The target is Tetratricopeptide TPR_2, from Methanomicrobiales.

Target sequence: MFWREIELNPEEPAIWDNLGDCYEMIGESEKAIEAYFRSIELGLEDPEVYMRLADLLISQGDYEESLELFDLIITMTPDDAEVWKVRADILYELSRYSEALESVNTG

Starting nanobody, numbered sequentially along the chain: QVQLVESGGGSVQAGGSLRLSCAASGNISSFKAMGWFRQGPGKEREGVASILISHGITYYTDSVKGRFTISQDNAKNTIYLQMNSLKPEDTAMYFCAGSKRLKFPFLEPENYDYWGRGTQVTVSS

The predicted pose of the binder on its target:
Amino acid sequence: MFWREIELNPEEPAIWDNLGDCYEMIGESEKAIEAYFRSIELGLEDPEVYMRLADLLISQGDYEESLELFDLIITMTPDDAEVWKVRADILYELSRYSEALESVNTG
Amino acid sequence: QVQLVESGGGSVQAGGSLRLSCAASGNISSFKAMGWFRQGPGKEREGVASILISHGITYYTDSVKGRFTISQDNAKNTIYLQMNSLKPEDTAMYFCAGSKRLKFPFLEPENYDYWGRGTQVTVSS
């Protein structure tokens, strides 16, 4: 675990990202969510961290918040068709069907 | 339209404490983030503390860490700022703010769309 390193290096976004991965692997989803939010707040602009956070939020039923994260991911990787497809899936789960169709067609 | 109304400001001597409240006219669970911001005389508005409403995750500017605590009471649709060990440099108009979208970073005033009218905090030496 990287929690001792966080006590020594709390401003390093990569360490919070690594801690989030560890919490995810041991099933501590709420702690993983917090670690990923902290990593992003400290300036990590890695779409993979945003996607891992969004996937955790989906698993907890937080589709609206996950959608907001995917909208941010799209600003980083607008040409990634898979991102647009997952966004459409989230919109479908929210019963926002016309937006889901537009997301698929944009991707 | 959700309205934000701050209260609890006032005058206090250095080393004292104040607790600010921000009551929302609607459900604060509709906000992704809420926070406290301040503007001192001749200064730009700056972030003090923020909280992710659904997650309870908090952020603080360095100058208030260990002295200020942001908290929420969803049943009362209110957030609080407990301000301990107050210093003259904490003198400012304090504003409550909210955002219904995730916008990073959470201490940046430009990322908030809903604002209260402010409450004055004055700390005398």

All structures and binding outcomes here are computed, and none has been measured.

## Mutant 1: L102->I

With L102->I, the binder is predicted to bind the target less tightly. L102, in CDR3, rests against target F37, E65 and L69, and its backbone hydrogen-bonds to E68. Isoleucine is equally greasy but branches closer to the backbone, which may spoil that fit. The mutant cannot be placed reliably, and the starting sequence remains the working design.

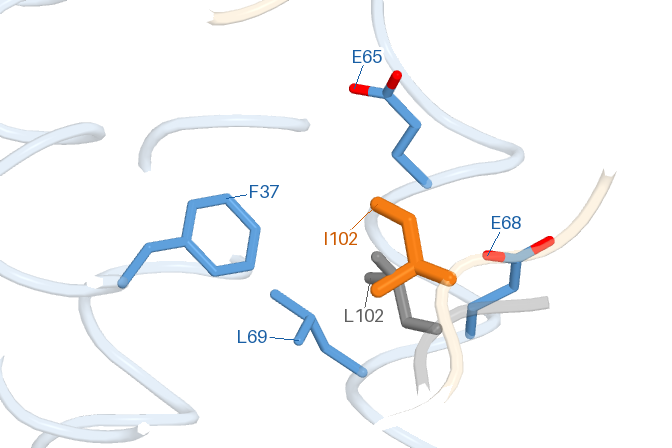
L102->I near target F37, E65, E68 and L69, with the old side chain gray, the new one orange and target residues blue. Here and below, any dashes link polar atoms that lie close in one sampled model; a bond that most other predictions lack is treated as absent in the text.

## Mutant 2: L102->I and F106->Y

The pairing of L102->I and F106->Y is worth a look, because it is predicted to impair binding severely. F106, also in CDR3, lies against target E41 and hydrogen-bonds to it through the backbone. No dependable complex emerges. The loss exceeds that with I102 alone, suggesting that tyrosine's hydroxyl adds a cost.

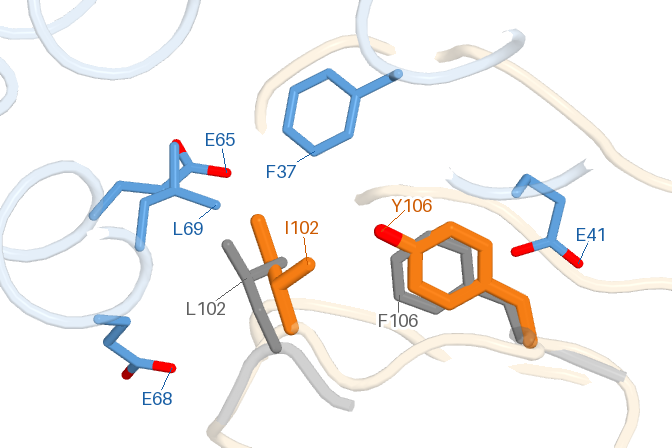
L102->I and F106->Y laid onto the earlier pose, near target F37, E41, E65, E68 and L69.

## Mutant 3: Y59->W and L107->P

Per the model, Y59->W with L107->P probably weakens recognition of the target greatly. Y59 in CDR2 leans on target E41, which L107 in CDR3 only grazes. Tryptophan adds bulk, while proline stiffens the loop and removes a backbone NH. Either could be responsible, and the mutant's position on the target is uncertain.

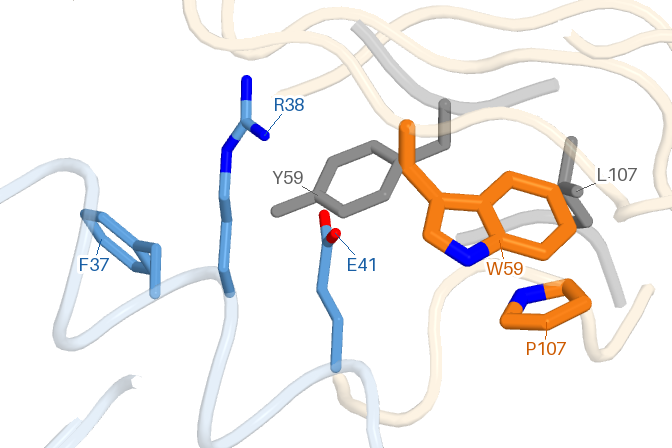
Y59->W and L107->P beside target F37, R38 and E41.

## Mutant 4: S54->V and R101->L

With S54->V and R101->L in place, the target is predicted to be engaged far worse than by the working design. S54 in CDR2 brushes target E65, and R101 in CDR3 rests on E68. Both substitutions put hydrocarbon beside acidic residues, a plausible mismatch, though there is no reliable structure to check.

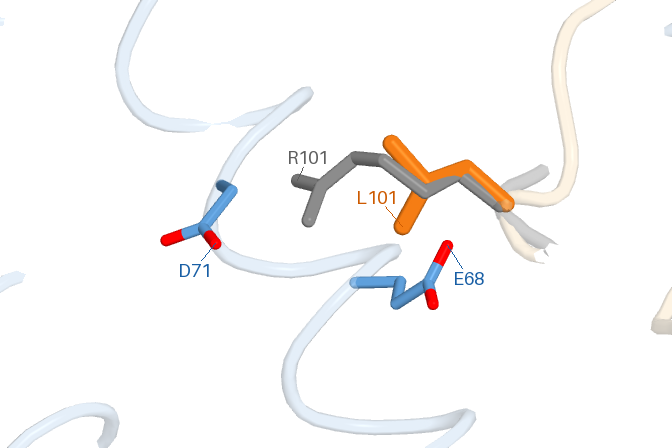
R101->L laid onto the earlier pose, near target E68 and D71.

## Mutant 5: Y59->F

For the binder carrying Y59->F, the computed association is strongly favored over the working design. Tyrosine leaned only on target E41, whereas phenylalanine also reaches F37 and R38. Losing the hydroxyl may let the ring settle closer to this helix without burying a polar group. This mutant becomes the working design.

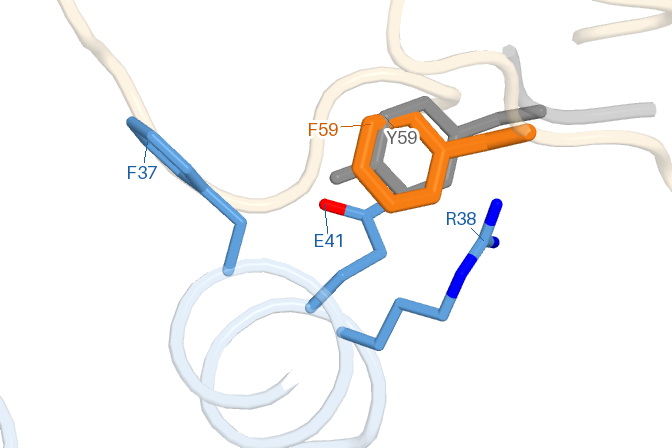
Y59->F beside target F37, R38 and E41.

## Mutant 6: H55->Y

With H55->Y, the binder appears in the model to bind just as tightly. H55 in CDR2 lies against target F37 and E65 and hydrogen-bonds to E65. Tyrosine keeps both neighbors, reaches target L57 and D62, and moves the hydrogen bond to D62. Binder R101 also gains a salt bridge with E68. The extra contacts bring no net gain, so H55 stays.

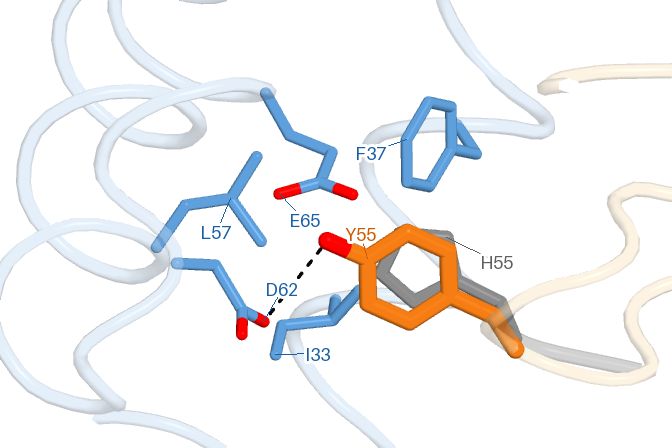
H55->Y among target I33, F37, L57, D62 and E65.

## Mutant 7: F59->N and L107->M

F59->N with L107->M is worth a look, because it leaves predicted binding about where it was. Asparagine gives up target F37 and only skims R38 and E41. M107 keeps the backbone hydrogen bond to E41 that L107 makes in the working design, and binder P105 replaces F106 in pressing against E41. These contacts do not explain why losing the ring is tolerated. Neither substitution is kept.

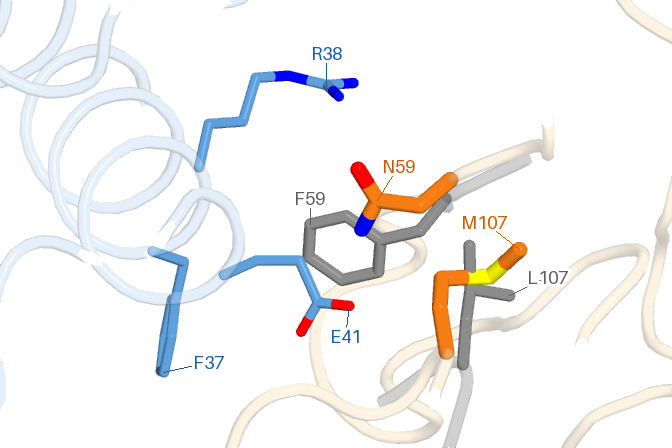
F59->N and L107->M near target F37, R38 and E41.

## Mutant 8: I57->L and F106->Y

Per the model, I57->L with F106->Y probably impairs recognition badly. I57 in CDR2 sits against target E34 and F37, while F106 now touches F37 as well as E41. Both substitutions therefore alter the binder's fit around F37. The complex is too uncertain to show which matters more.

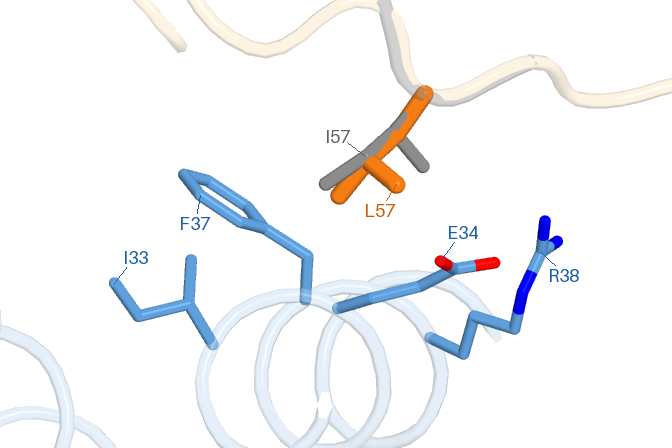
I57->L laid onto the earlier pose, near target I33, E34, F37 and R38.

## Mutant 9: L102->H and L107->R

With L102->H and L107->R in place, predicted engagement is far worse than with the working design. L102 nestles among target E65, E68 and L69, and L107 bonds to E41 through its backbone. A flat, polar histidine may fill leucine's space poorly, but the mutant has no trustworthy placement and the two effects cannot be separated.

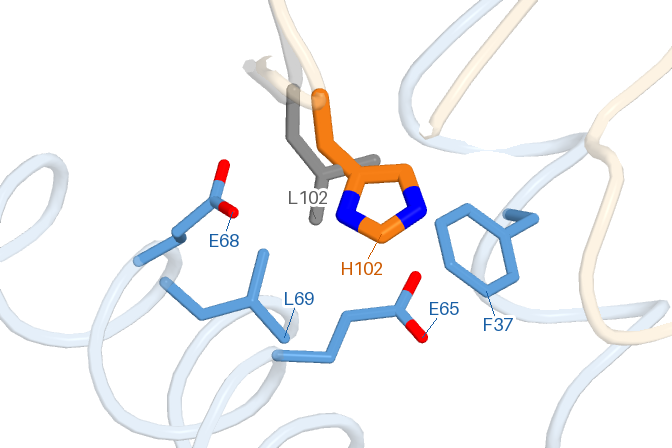
L102->H laid onto the earlier pose, near target F37, E65, E68 and L69.

## Mutant 10: H55->N

For the binder carrying H55->N, the modelled association is strongly disfavored, and no clear binding arrangement emerges. Asparagine can hydrogen-bond, but it is shorter and has no ring to lay against target F37. Since histidine and tyrosine both serve here, the position seems to need a ring as well as a polar group.

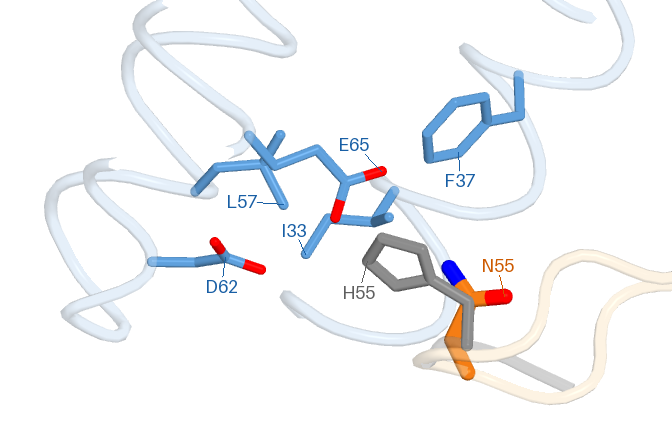
H55->N laid onto the earlier pose, among target I33, F37, L57, D62 and E65.

## Mutant 11: L102->V and L107->M

With L102->V and L107->M, the binder is predicted to bind much less tightly. The backbone hydrogen bonds to target E68 and E41 survive, but the shorter valine no longer reaches L69. M107 was tolerated alongside N59, so suspicion falls on valine, which branches near the backbone just as isoleucine does.

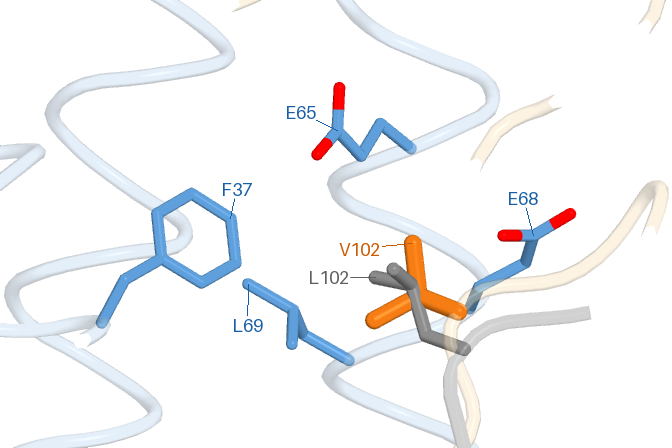
L102->V beside target F37, E65, E68 and L69.

## Mutant 12: F104->W

F104->W is worth a look, because it sharply reduces predicted binding. F104 in CDR3 occupies a hydrophobic patch formed by target F37, I40, Y50, L69 and L72. Tryptophan's larger double ring is probably too big for it, and the model no longer docks the binder with any certainty.

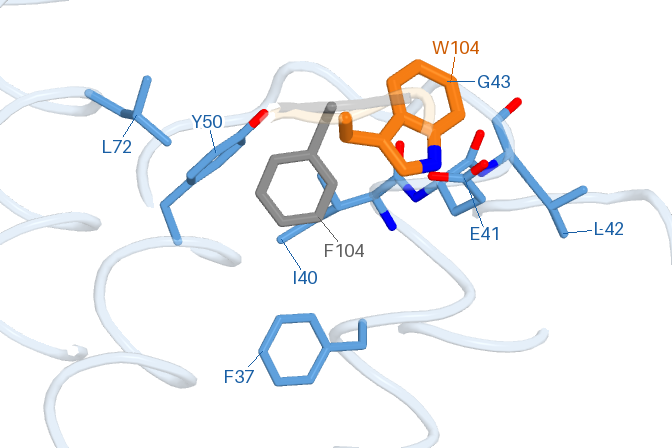
F104->W laid onto the earlier pose, near target F37, I40, E41, Y50 and L72.

## Mutant 13: K32->N and F106->K

Per the model, K32->N with F106->K probably damages recognition severely. K32 in CDR1 forms a salt bridge with target E68, which neutral asparagine cannot make. Lysine at 106 puts a charge where a ring met target F37. Both are plausible costs, but the resulting structure is unreliable.

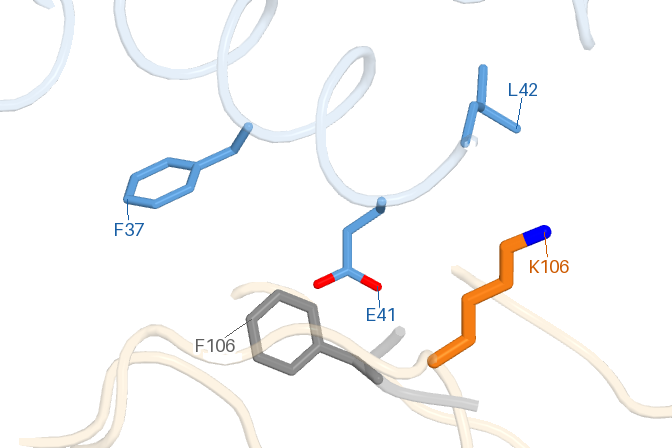
F106->K near target F37, E41 and L42.

## Mutant 14: F59->A

With F59->A in place, the target is predicted to be engaged worse than by the working design. Alanine touches target E41 but loses F37 and R38, and binder L102 stops resting against E68. The ring evidently contributes, although the earlier N59 mutant shows that it can be spared in some combinations.

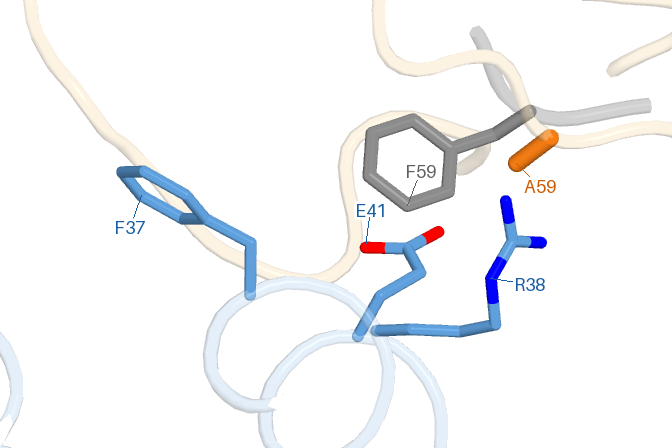
F59->A beside target F37, R38 and E41.

## Mutant 15: P105->W and F106->L

For the binder carrying P105->W and F106->L, the computed association is heavily disfavored. P105 hardly meets target E41, but its rigidity may shape the CDR3 turn that presents F104 and F106. Leucine also removes the ring next to F37 and E41. With the docking uncertain, the cause stays open.

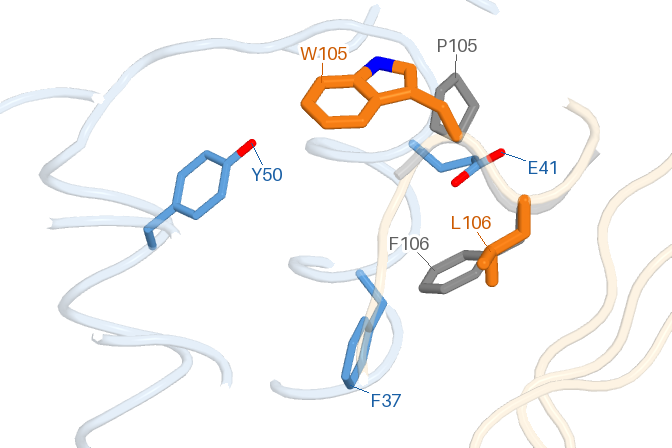
P105->W and F106->L near target F37, E41 and Y50.

## Mutant 16: I57->L

With I57->L alone, the binder appears in the model to bind far less tightly, and its placement becomes doubtful. Only a branch point has moved, so the fit against target E34 and F37 seems to depend on isoleucine's shape. This substitution could by itself account for the loss in mutant 8.

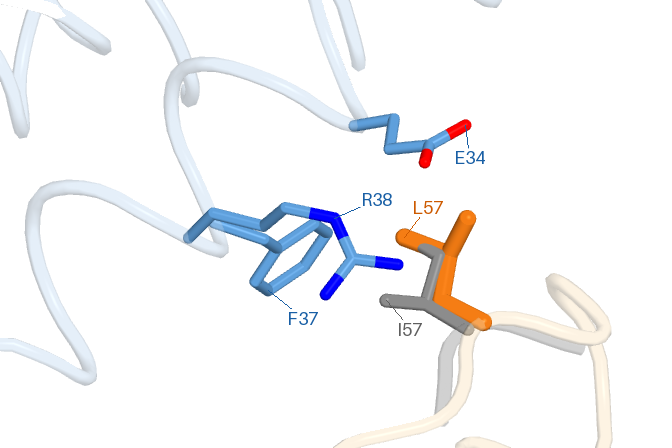
I57->L beside target E34, F37 and R38.

## Mutant 17: S54->K and F106->M

S54->K with F106->M is worth a look, because it improves predicted binding. Serine only brushed target E65, whereas the long, positive lysine forms a salt bridge with target D62. Methionine keeps the backbone hydrogen bond to E41 but gives up the ring's contacts with F37 and E41. The salt bridge is a plausible source of the gain, though neither substitution is tested alone. Both enter the working design.

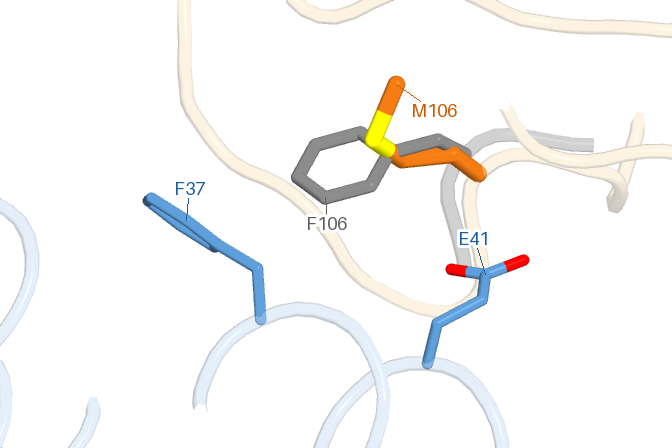
F106->M beside target F37 and E41.

## Mutant 18: R101->H and L107->R

Per the model, R101->H with L107->R probably enhances recognition. R101 had only slight contact with target E68, while histidine lies against it and forms a hydrogen bond. R107 retains its backbone bond to E41 and adds a salt bridge and a hydrogen bond to that residue's backbone. Binder M106 now rests on E41 too. Both substitutions suit their acidic neighbors and are carried forward. R107's presence here also points toward H102 as the trouble in mutant 9.

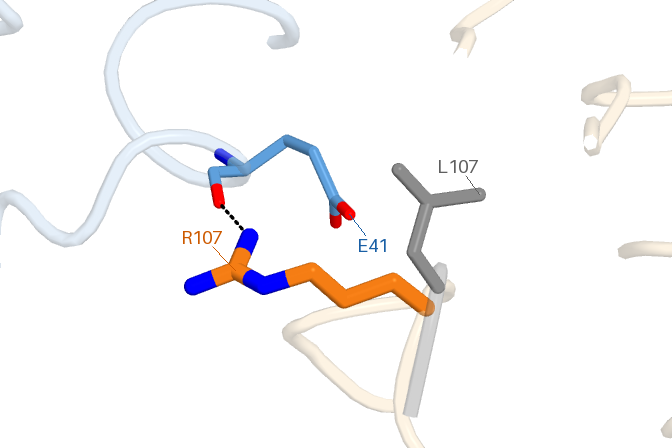
L107->R beside target E41.

## Mutant 19: I57->E and H101->K

With I57->E and H101->K in place, predicted engagement is far worse than with the working design. E57 loses target F37 and brings a negative charge close to E34, probably causing repulsion. K101, despite its complementary charge, loses histidine's hydrogen bond and scarcely reaches E68. Either change may contribute, and neither is kept.

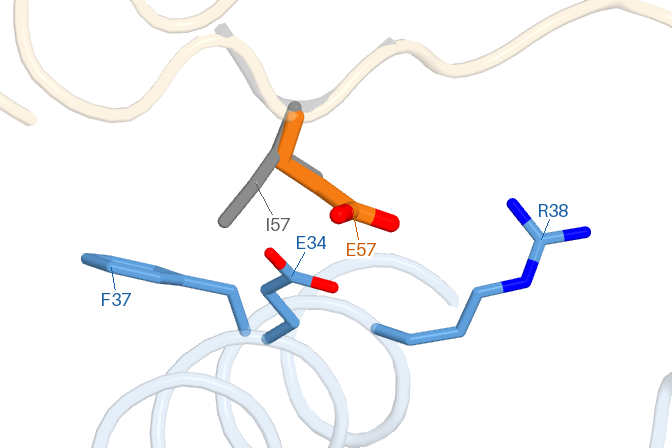
I57->E near target E34, F37 and R38.

## What this target wants

The best design is mutant 18, which carries S54->K, Y59->F, R101->H, F106->M and L107->R. Its interface is modelled with confidence, and it is predicted to bind far better than the start.

Final sequence: QVQLVESGGGSVQAGGSLRLSCAASGNISSFKAMGWFRQGPGKEREGVASILIKHGITFYTDSVKGRFTISQDNAKNTIYLQMNSLKPEDTAMYFCAGSKHLKFPMREPENYDYWGRGTQVTVSS

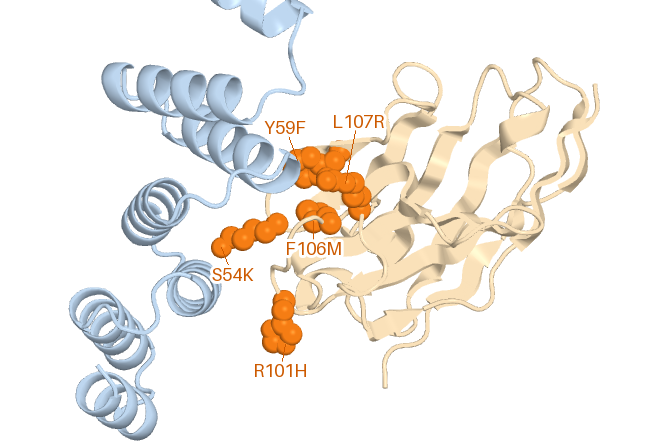
The final complex, with the target pale blue, the binder pale orange and side chains that differ from the start as orange spheres.

The predictions favor a closely fitted hydrophobic center around target F37. Binder L52, I57, F59 and F104 surround that residue, with F104 extending to I40 and L72, while L102 covers L69. Isoleucine is preferred at 57, leucine at 102, and phenylalanine at 104 and, over tyrosine or alanine, at 59. Position 55 does best with a ring that can hydrogen-bond, either histidine or tyrosine.

Around this center, the predictions favor positive or hydrogen-bonding side chains that reach the target's acids: K54 for D62, K32 and H101 for E68, and R107 for E41. The backbone hydrogen bonds from 102 to E68, and from 106 and 107 to E41, are worth preserving, and methionine is acceptable at 106 alongside K54.

They argue against extra bulk at 104, altered branching at 57 or 102, a small side chain at 55, and probably a negative charge facing target E34. Even a substitution that looks conservative can be costly where the modelled fit is close.